# Side-chain changes in a minibinder against ribonuclease VapC

The starting design was an 80-residue, three-helix minibinder that lay with helices 1 and 3 against its target, ribonuclease VapC from Hyphomicrobiales.

Target sequence: MIALDTSAIVAIAMEEAEGDLFEEIVVARSAIVAPPTLLEARMVLTARVPDFAPRFLDNLVGWPSVTVVPFTLDMYRAASDAFLRFGKGRGHRAQLNFGDCLAYAVARTHAAPLLFKGDDFVHTDIEPAHETRA

Starting binder: SLRRRKDRLFRRFLALARRLRRIARRAIATGRGLAQLRAGRREIAAIIAEFPQFGDTQKLRYIESFHQFVTAVIGDLEAA

All structures and outcomes here were computed, so each verdict reflects a predicted interface and not a measured affinity.

Along helix 1, binder R11, R18, R21 and R25 formed salt bridges with an acidic stretch of the target made up of E15, D20, E23 and E24. Helix 3 set binder Y62 against target V27, W63 and P64, and binder F69 against target F52, R55 and N59. Each step was made from, and compared with, the best design so far, called the baseline.

## Step 1: F10W/R21N

Both mutations fell on helix 1, where binder F10 rested on target V27, and binder R21 paired with target E15 and E23 while lying against F52 and F56. Predicted affinity decreased sharply. The variant could not be placed reliably on the target. Asparagine lacks arginine's reach and charge, a plausible cause, although the bulkier tryptophan may have contributed.

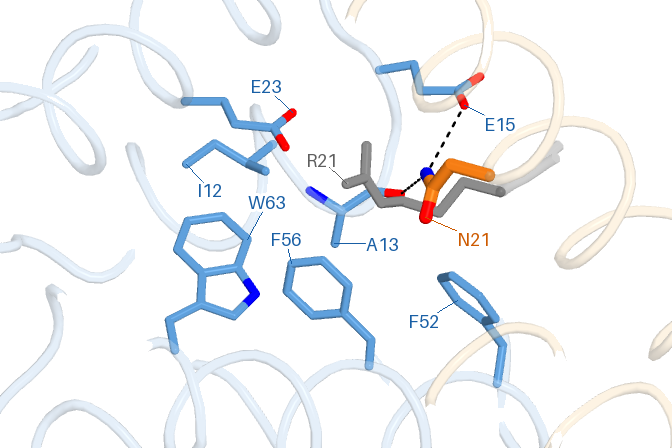
R21N, with the old side chain in gray, the new one in orange, and target residues including E15, E23, F52 and F56 in blue. The close-ups each come from a single predicted structure, whose polar contacts are dashed; only those that persist from model to model count as bonds in the text.

## Step 2: I28A/E43K

Binder I28, on helix 1, touched target D51 and F52, while binder E43, on helix 2, had no lasting contact. Predicted affinity was essentially unchanged, and the starting design remained the baseline. A28 kept the same partners, binder A24 gained contact with target F52, and K43 stayed out of the interface. Isoleucine's extra bulk apparently added little.

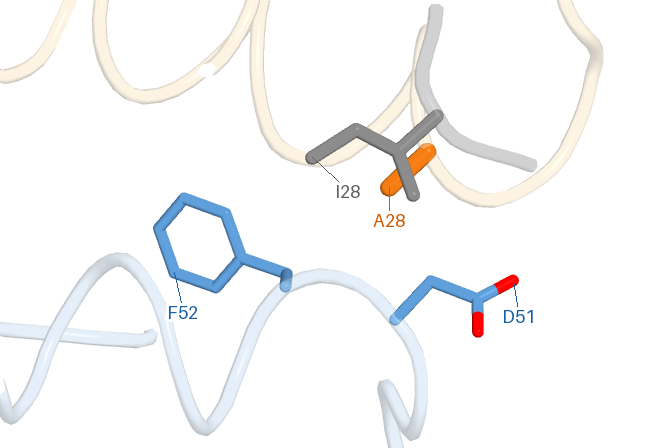
I28A beside target D51 and F52.

## Step 3: R21T/Q58L

Binder R21 spanned target E15, E23, F52 and F56, and binder Q58, on helix 3, leaned on target P64. This variant was expected to be a much weaker binder. No dependable binding arrangement emerged. A short, neutral threonine probably could not stand in for the arginine, though its effect was not separated from that of Q58L.

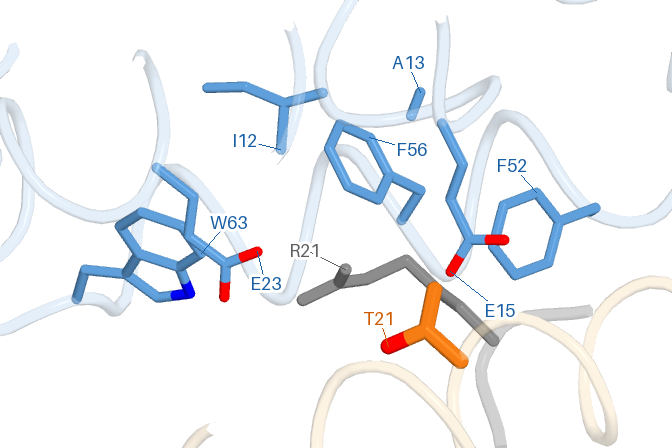
R21T among target residues including E15, E23, F52 and F56.

## Step 4: Y62Q

On helix 3, binder Y62 hydrogen-bonded to target E23 and nestled against V27, W63 and P64. With glutamine, predicted affinity was lower. Q62 still reached V27 and W63 but lost P64 and the hydrogen bond, and binder R21 no longer packed against target E15. The rigid ring likely served both to cover the nonpolar patch and to aim the hydroxyl at E23.

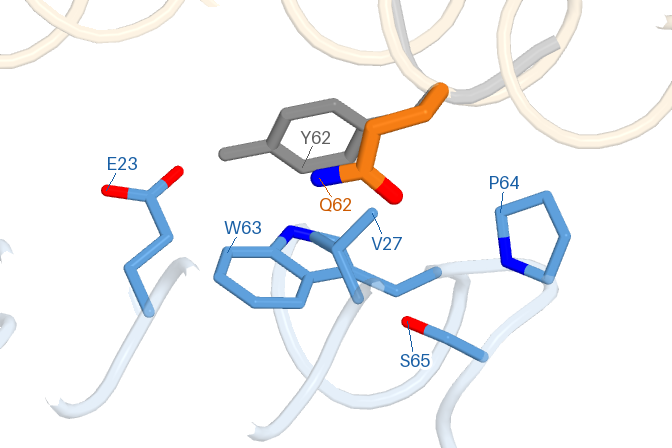
Y62Q with target E23, V27, W63, P64 and S65.

## Step 5: R25G/Y62L

Binder R25, on helix 1, bonded to the backbone of target A13, paired with E15 and touched M14, V49 and F52. Binder Y62 linked target E23 to the patch around W63. Predicted affinity was far lower, and the binder's placement became uncertain. Glycine removes the whole side chain and tends to loosen a helix, while leucine has neither ring nor hydroxyl, so either could have been responsible.

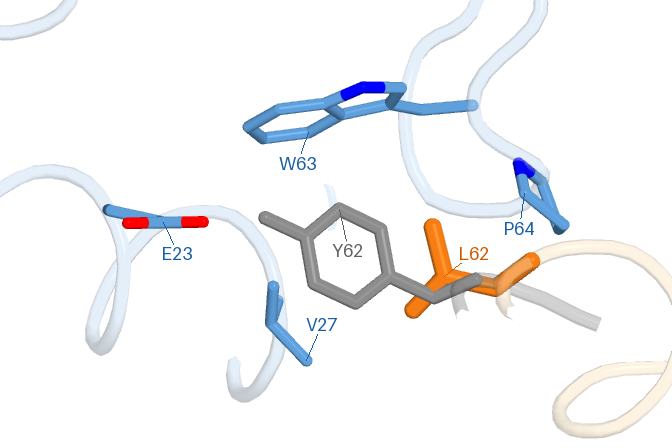
Y62L with target E23, V27, W63 and P64.

## Step 6: I28L

Binder I28, which sat against target D51 and F52, was exchanged for its isomer. Predicted affinity increased greatly, and I28L entered the baseline. Leucine touched the same residues, and on helix 3 binder V73 now met target R55. Leucine branches farther from the backbone and suits helices better, so it may have let the bundle settle more snugly. The contacts alone hardly explained so large a gain.

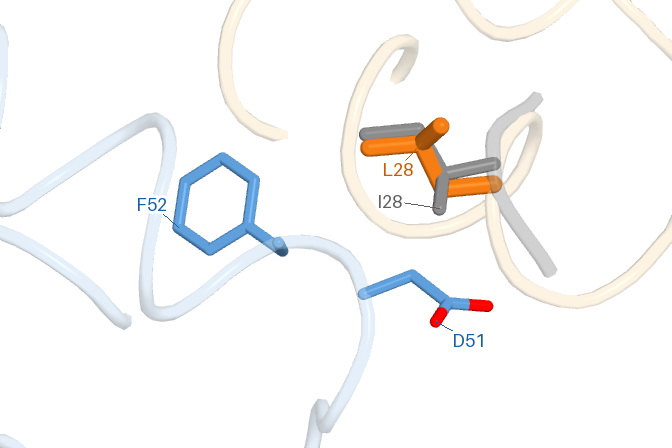
I28L beside target D51 and F52.

## Step 7: Y62W/F69W

Two rings on helix 3 were enlarged: binder Y62, against target E23, V27, W63 and P64, and binder F69, against target F52, R55 and N59. The result was expected to be a weaker binder. W69 kept its neighbours and added a hydrogen bond to the R55 backbone, but W62 lost E23. On helix 1, binder F10, L14 and R18 lost packing against target V27, E24 and D20 respectively, though R18 gained E23. The larger rings may have nudged that helix out of place.

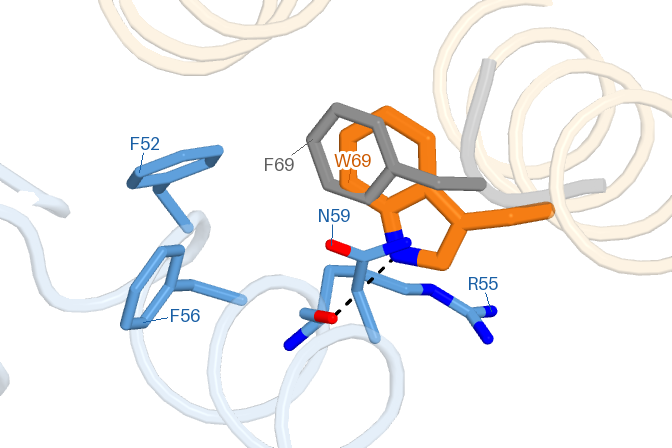
F69W with target F52, R55, F56 and N59.

## Step 8: A72D

Binder A72, on helix 3, lay against target R55. Aspartate left predicted affinity about where it was and was not kept. D72 preserved the contact and added a salt bridge to R55. Since binder D76 already paired with that arginine, another acid perhaps only repaid the cost of shedding its water.

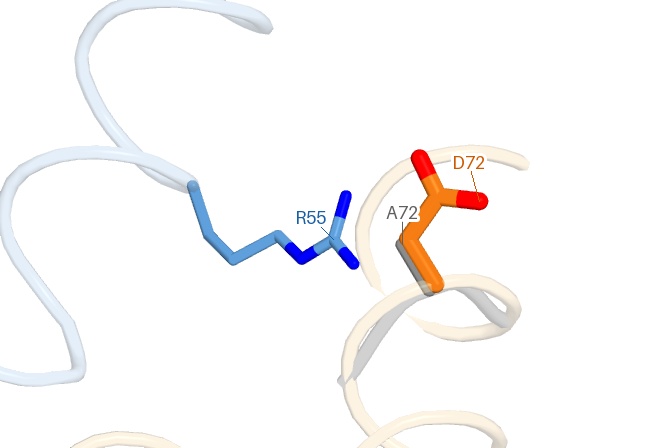
A72D next to target R55.

## Step 9: F69P

Binder F69 projected from the middle of helix 3 onto target F52, R55 and N59. Predicted affinity decreased steeply. P69 touched only N59, and a new contact between binder F66 and target W63 did not compensate. Proline likely did double harm, removing the ring and interrupting the helix's backbone hydrogen bonds.

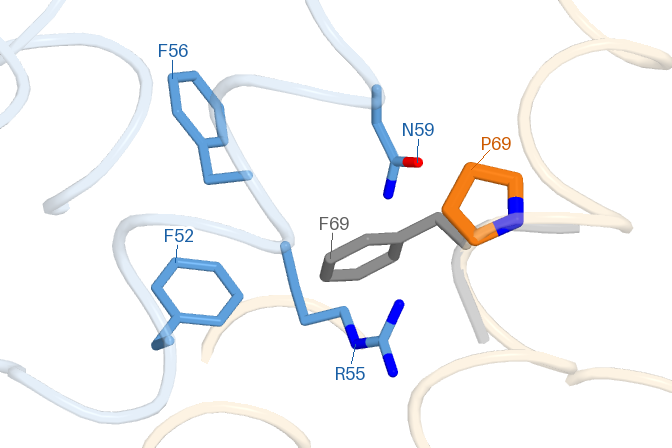
F69P with target F52, R55, F56 and N59.

## Step 10: Y62V

Valine replaced binder Y62, which had bonded to target E23 and covered V27, W63 and P64. Predicted affinity was much lower. V62 reached only P64. Polar links gained elsewhere, from binder R22 to target E15 and from binder S65 to target N59, did not make up the difference. Valine seemed simply too short to span this site.

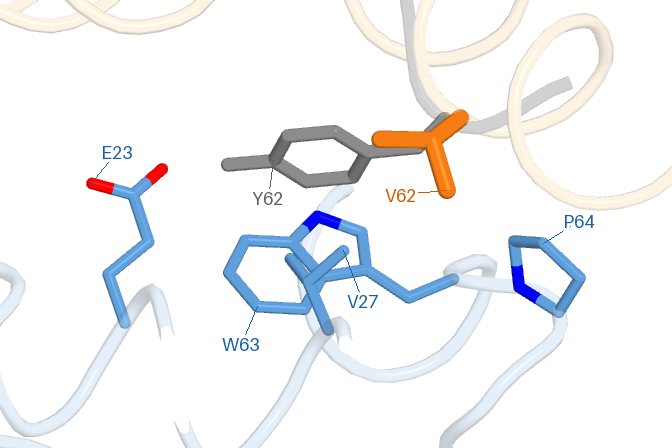
Y62V with target E23, V27, W63 and P64.

## Step 11: R22N

Binder R22, on helix 1, only grazed target E15. Predicted affinity hardly moved, and the baseline stood. N22 rested on E15, while binder R21 lost its packing there and binder R25 its salt bridge. The arrangement around this loop glutamate appeared to tolerate some reshuffling.

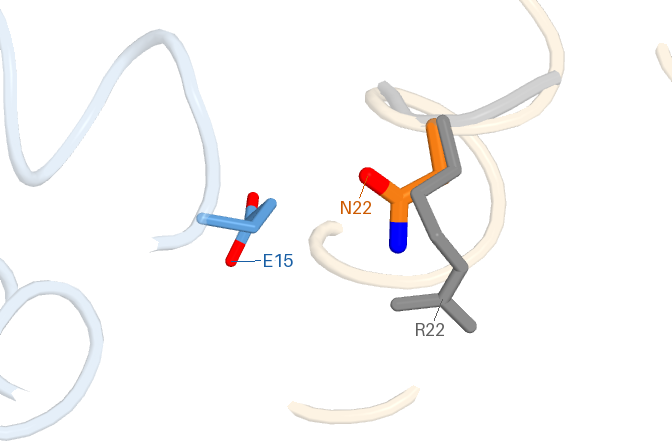
R22N next to target E15.

## Step 12: L28A

Binder L28, in contact with target D51 and F52, was trimmed to alanine. The variant was expected to be a far weaker binder. A28 still touched both residues, while at target E15 binder R22 gained a salt bridge and binder R21 lost its packing. The result agreed with step 2: alanine and isoleucine seemed roughly equivalent, and leucine presumably fitted the same neighbours better than either.

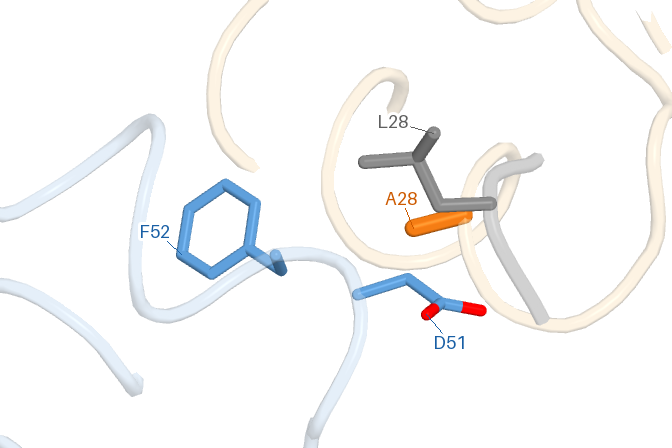
L28A beside target D51 and F52.

## Step 13: T30A

Binder T30, near the end of helix 1, made no persistent contact with the target. There was no appreciable change in predicted affinity, and the mutation was left behind. Alanine also stayed clear of the target, which probably explained the indifference.

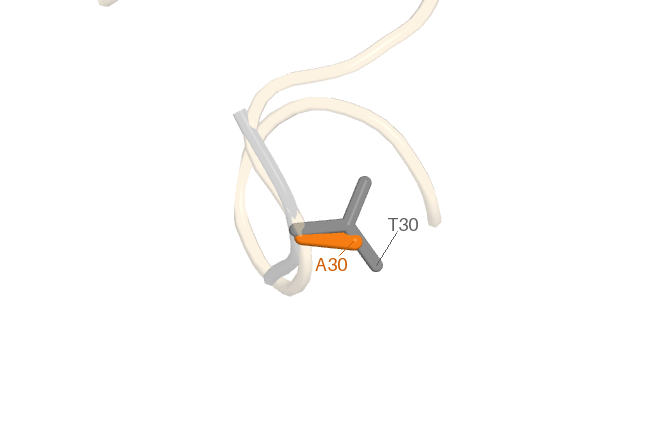
T30A, with no target residue near enough to show.

## Step 14: R21A/D76L

Binder R21 paired with target E23 and lay on E15, F52 and F56, while binder D76, on helix 3, paired with target R55. Predicted affinity decreased drastically, and the model gave no trustworthy placement. Neither replacement could form a salt bridge. Like steps 1 and 3, this pointed to R21 as an anchor, but each time a second mutation clouded the attribution.

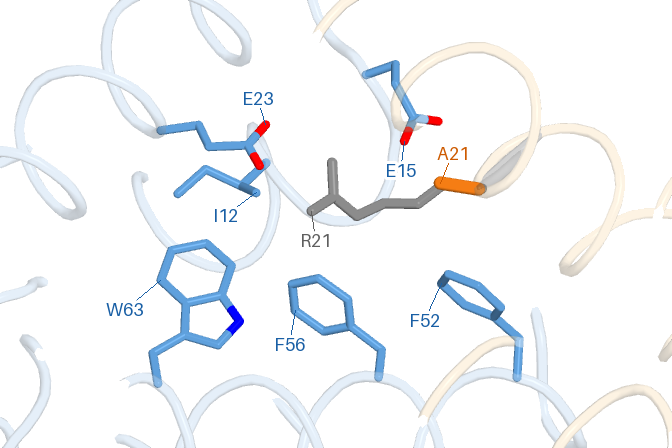
R21A, with the variant laid onto the earlier design's pose, near target residues including E15, E23, F52 and F56.

## Step 15: A49E/Q68R

Neither binder A49, on helix 2, nor binder Q68, on helix 3, consistently touched the target. Predicted affinity stayed about level, so the baseline was retained. The new side chains found no steady partners, and binder R25 lost contact with target V49. Charges added outside the contact surface apparently mattered little.

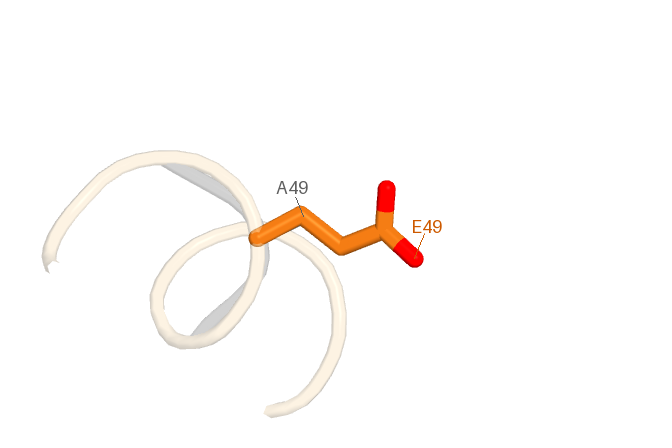
A49E, with no target residue close enough to draw.

## Step 16: S65V/F66N

On helix 3, binder S65 made a backbone hydrogen bond to target N59, which binder F66 only brushed. Predicted affinity was higher, and both mutations joined I28L in the baseline. V65 kept the bond and settled against target G62, while N66 skimmed target N59 and W63. Binder L14 and R21 lost packing against target E24 and E15 respectively. Valine may have covered the backbone that glycine leaves exposed, but neither mutation was tested alone.

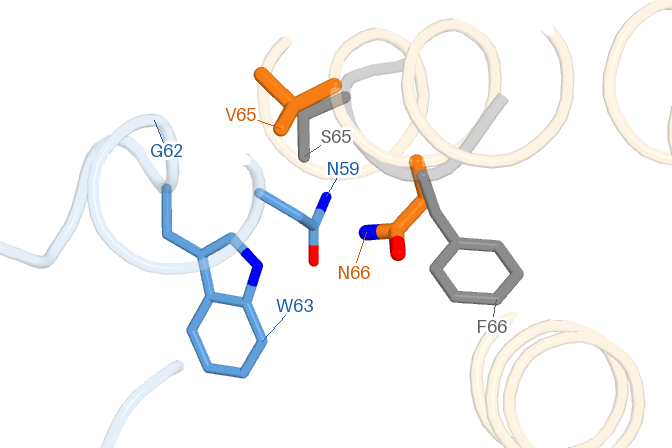
S65V/F66N with target N59, G62 and W63.

## Step 17: A17I

Binder A17 sat on helix 1, a turn before R21, without a regular target contact. The isoleucine variant was expected to be a stronger binder and became the baseline. I17 itself scarcely reached target E23. Elsewhere, binder R22 and A24 came to rest on target E15 and F52 respectively, and binder N66 hydrogen-bonded to target N59, although binder R25 lost target V49. The benefit was perhaps indirect, through better seating of the helices.

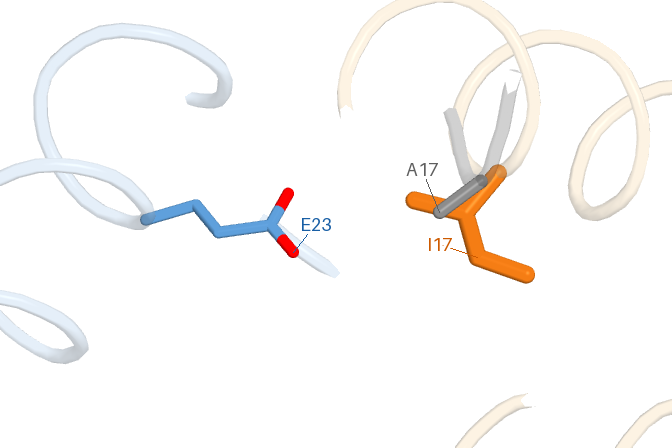
A17I near target E23.

## Step 18: F69Y

A hydroxyl was added to binder F69, whose ring lay among target F52, R55 and N59. Predicted affinity decreased, so phenylalanine stayed. Y69 kept R55 and N59, but both it and binder A24 lost target F52. The polar tip probably fitted poorly in this nonpolar junction and displaced the ring.

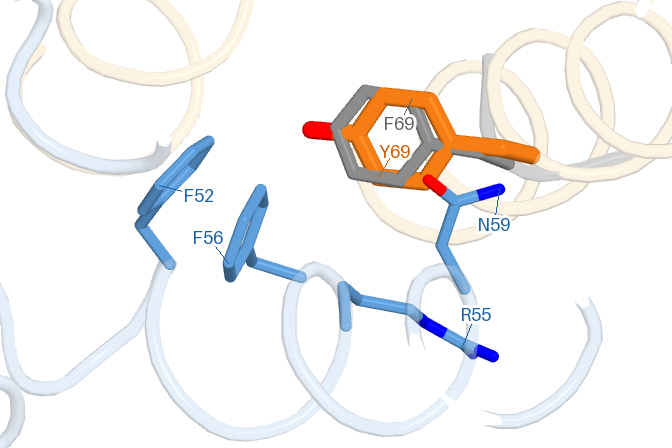
F69Y with target F52, R55, F56 and N59.

## The best design and what this target wants

The best design, from step 17, carried A17I/I28L/S65V/F66N. Its interface was modelled with confidence, and its predicted affinity was far higher than that of the starting design.

Final binder: SLRRRKDRLFRRFLALIRRLRRIARRALATGRGLAQLRAGRREIAAIIAEFPQFGDTQKLRYIEVNHQFVTAVIGDLEAA

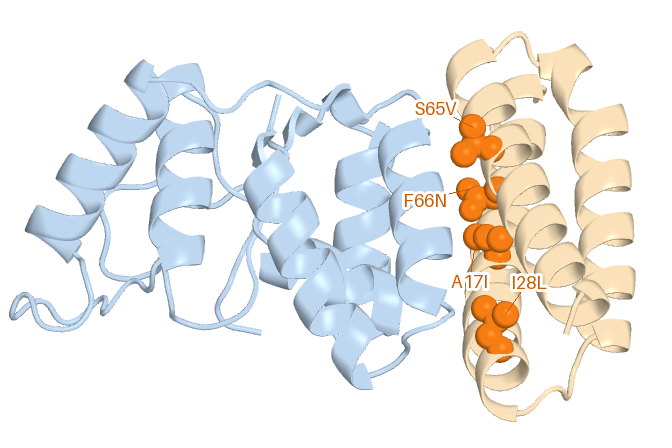
The whole final complex, with the target in pale blue, the binder in pale orange, and side chains that differ from the start as orange spheres.

On helix 1, the predictions favored long, positive side chains facing the target's acidic stretch. Binder R18, R21, R22 and R25 all formed salt bridges in the best design, with R21 and R25 also lying against target F52. Every variant lacking R21 or R25 fared far worse, though always alongside another mutation, whereas R22 was replaceable. Leucine at binder position 28, against target D51 and F52, gave the largest predicted gain, and isoleucine was preferred to alanine at 17.

On helix 3, the predictions favored tyrosine at 62, able both to bond to target E23 and to cover V27, W63 and P64, and phenylalanine at 69, against target F52. Binder V65 and N66 were favored as a pair beside target N59 and G62, while binder D76 supplied an acidic partner for target R55.

The changes to avoid, on these predictions, were smaller side chains at binder position 62, alanine or isoleucine at 28, proline or tyrosine at 69, and tryptophans at 62 and 69 together. An extra salt bridge to target R55 and mutations away from the interface brought no predicted benefit.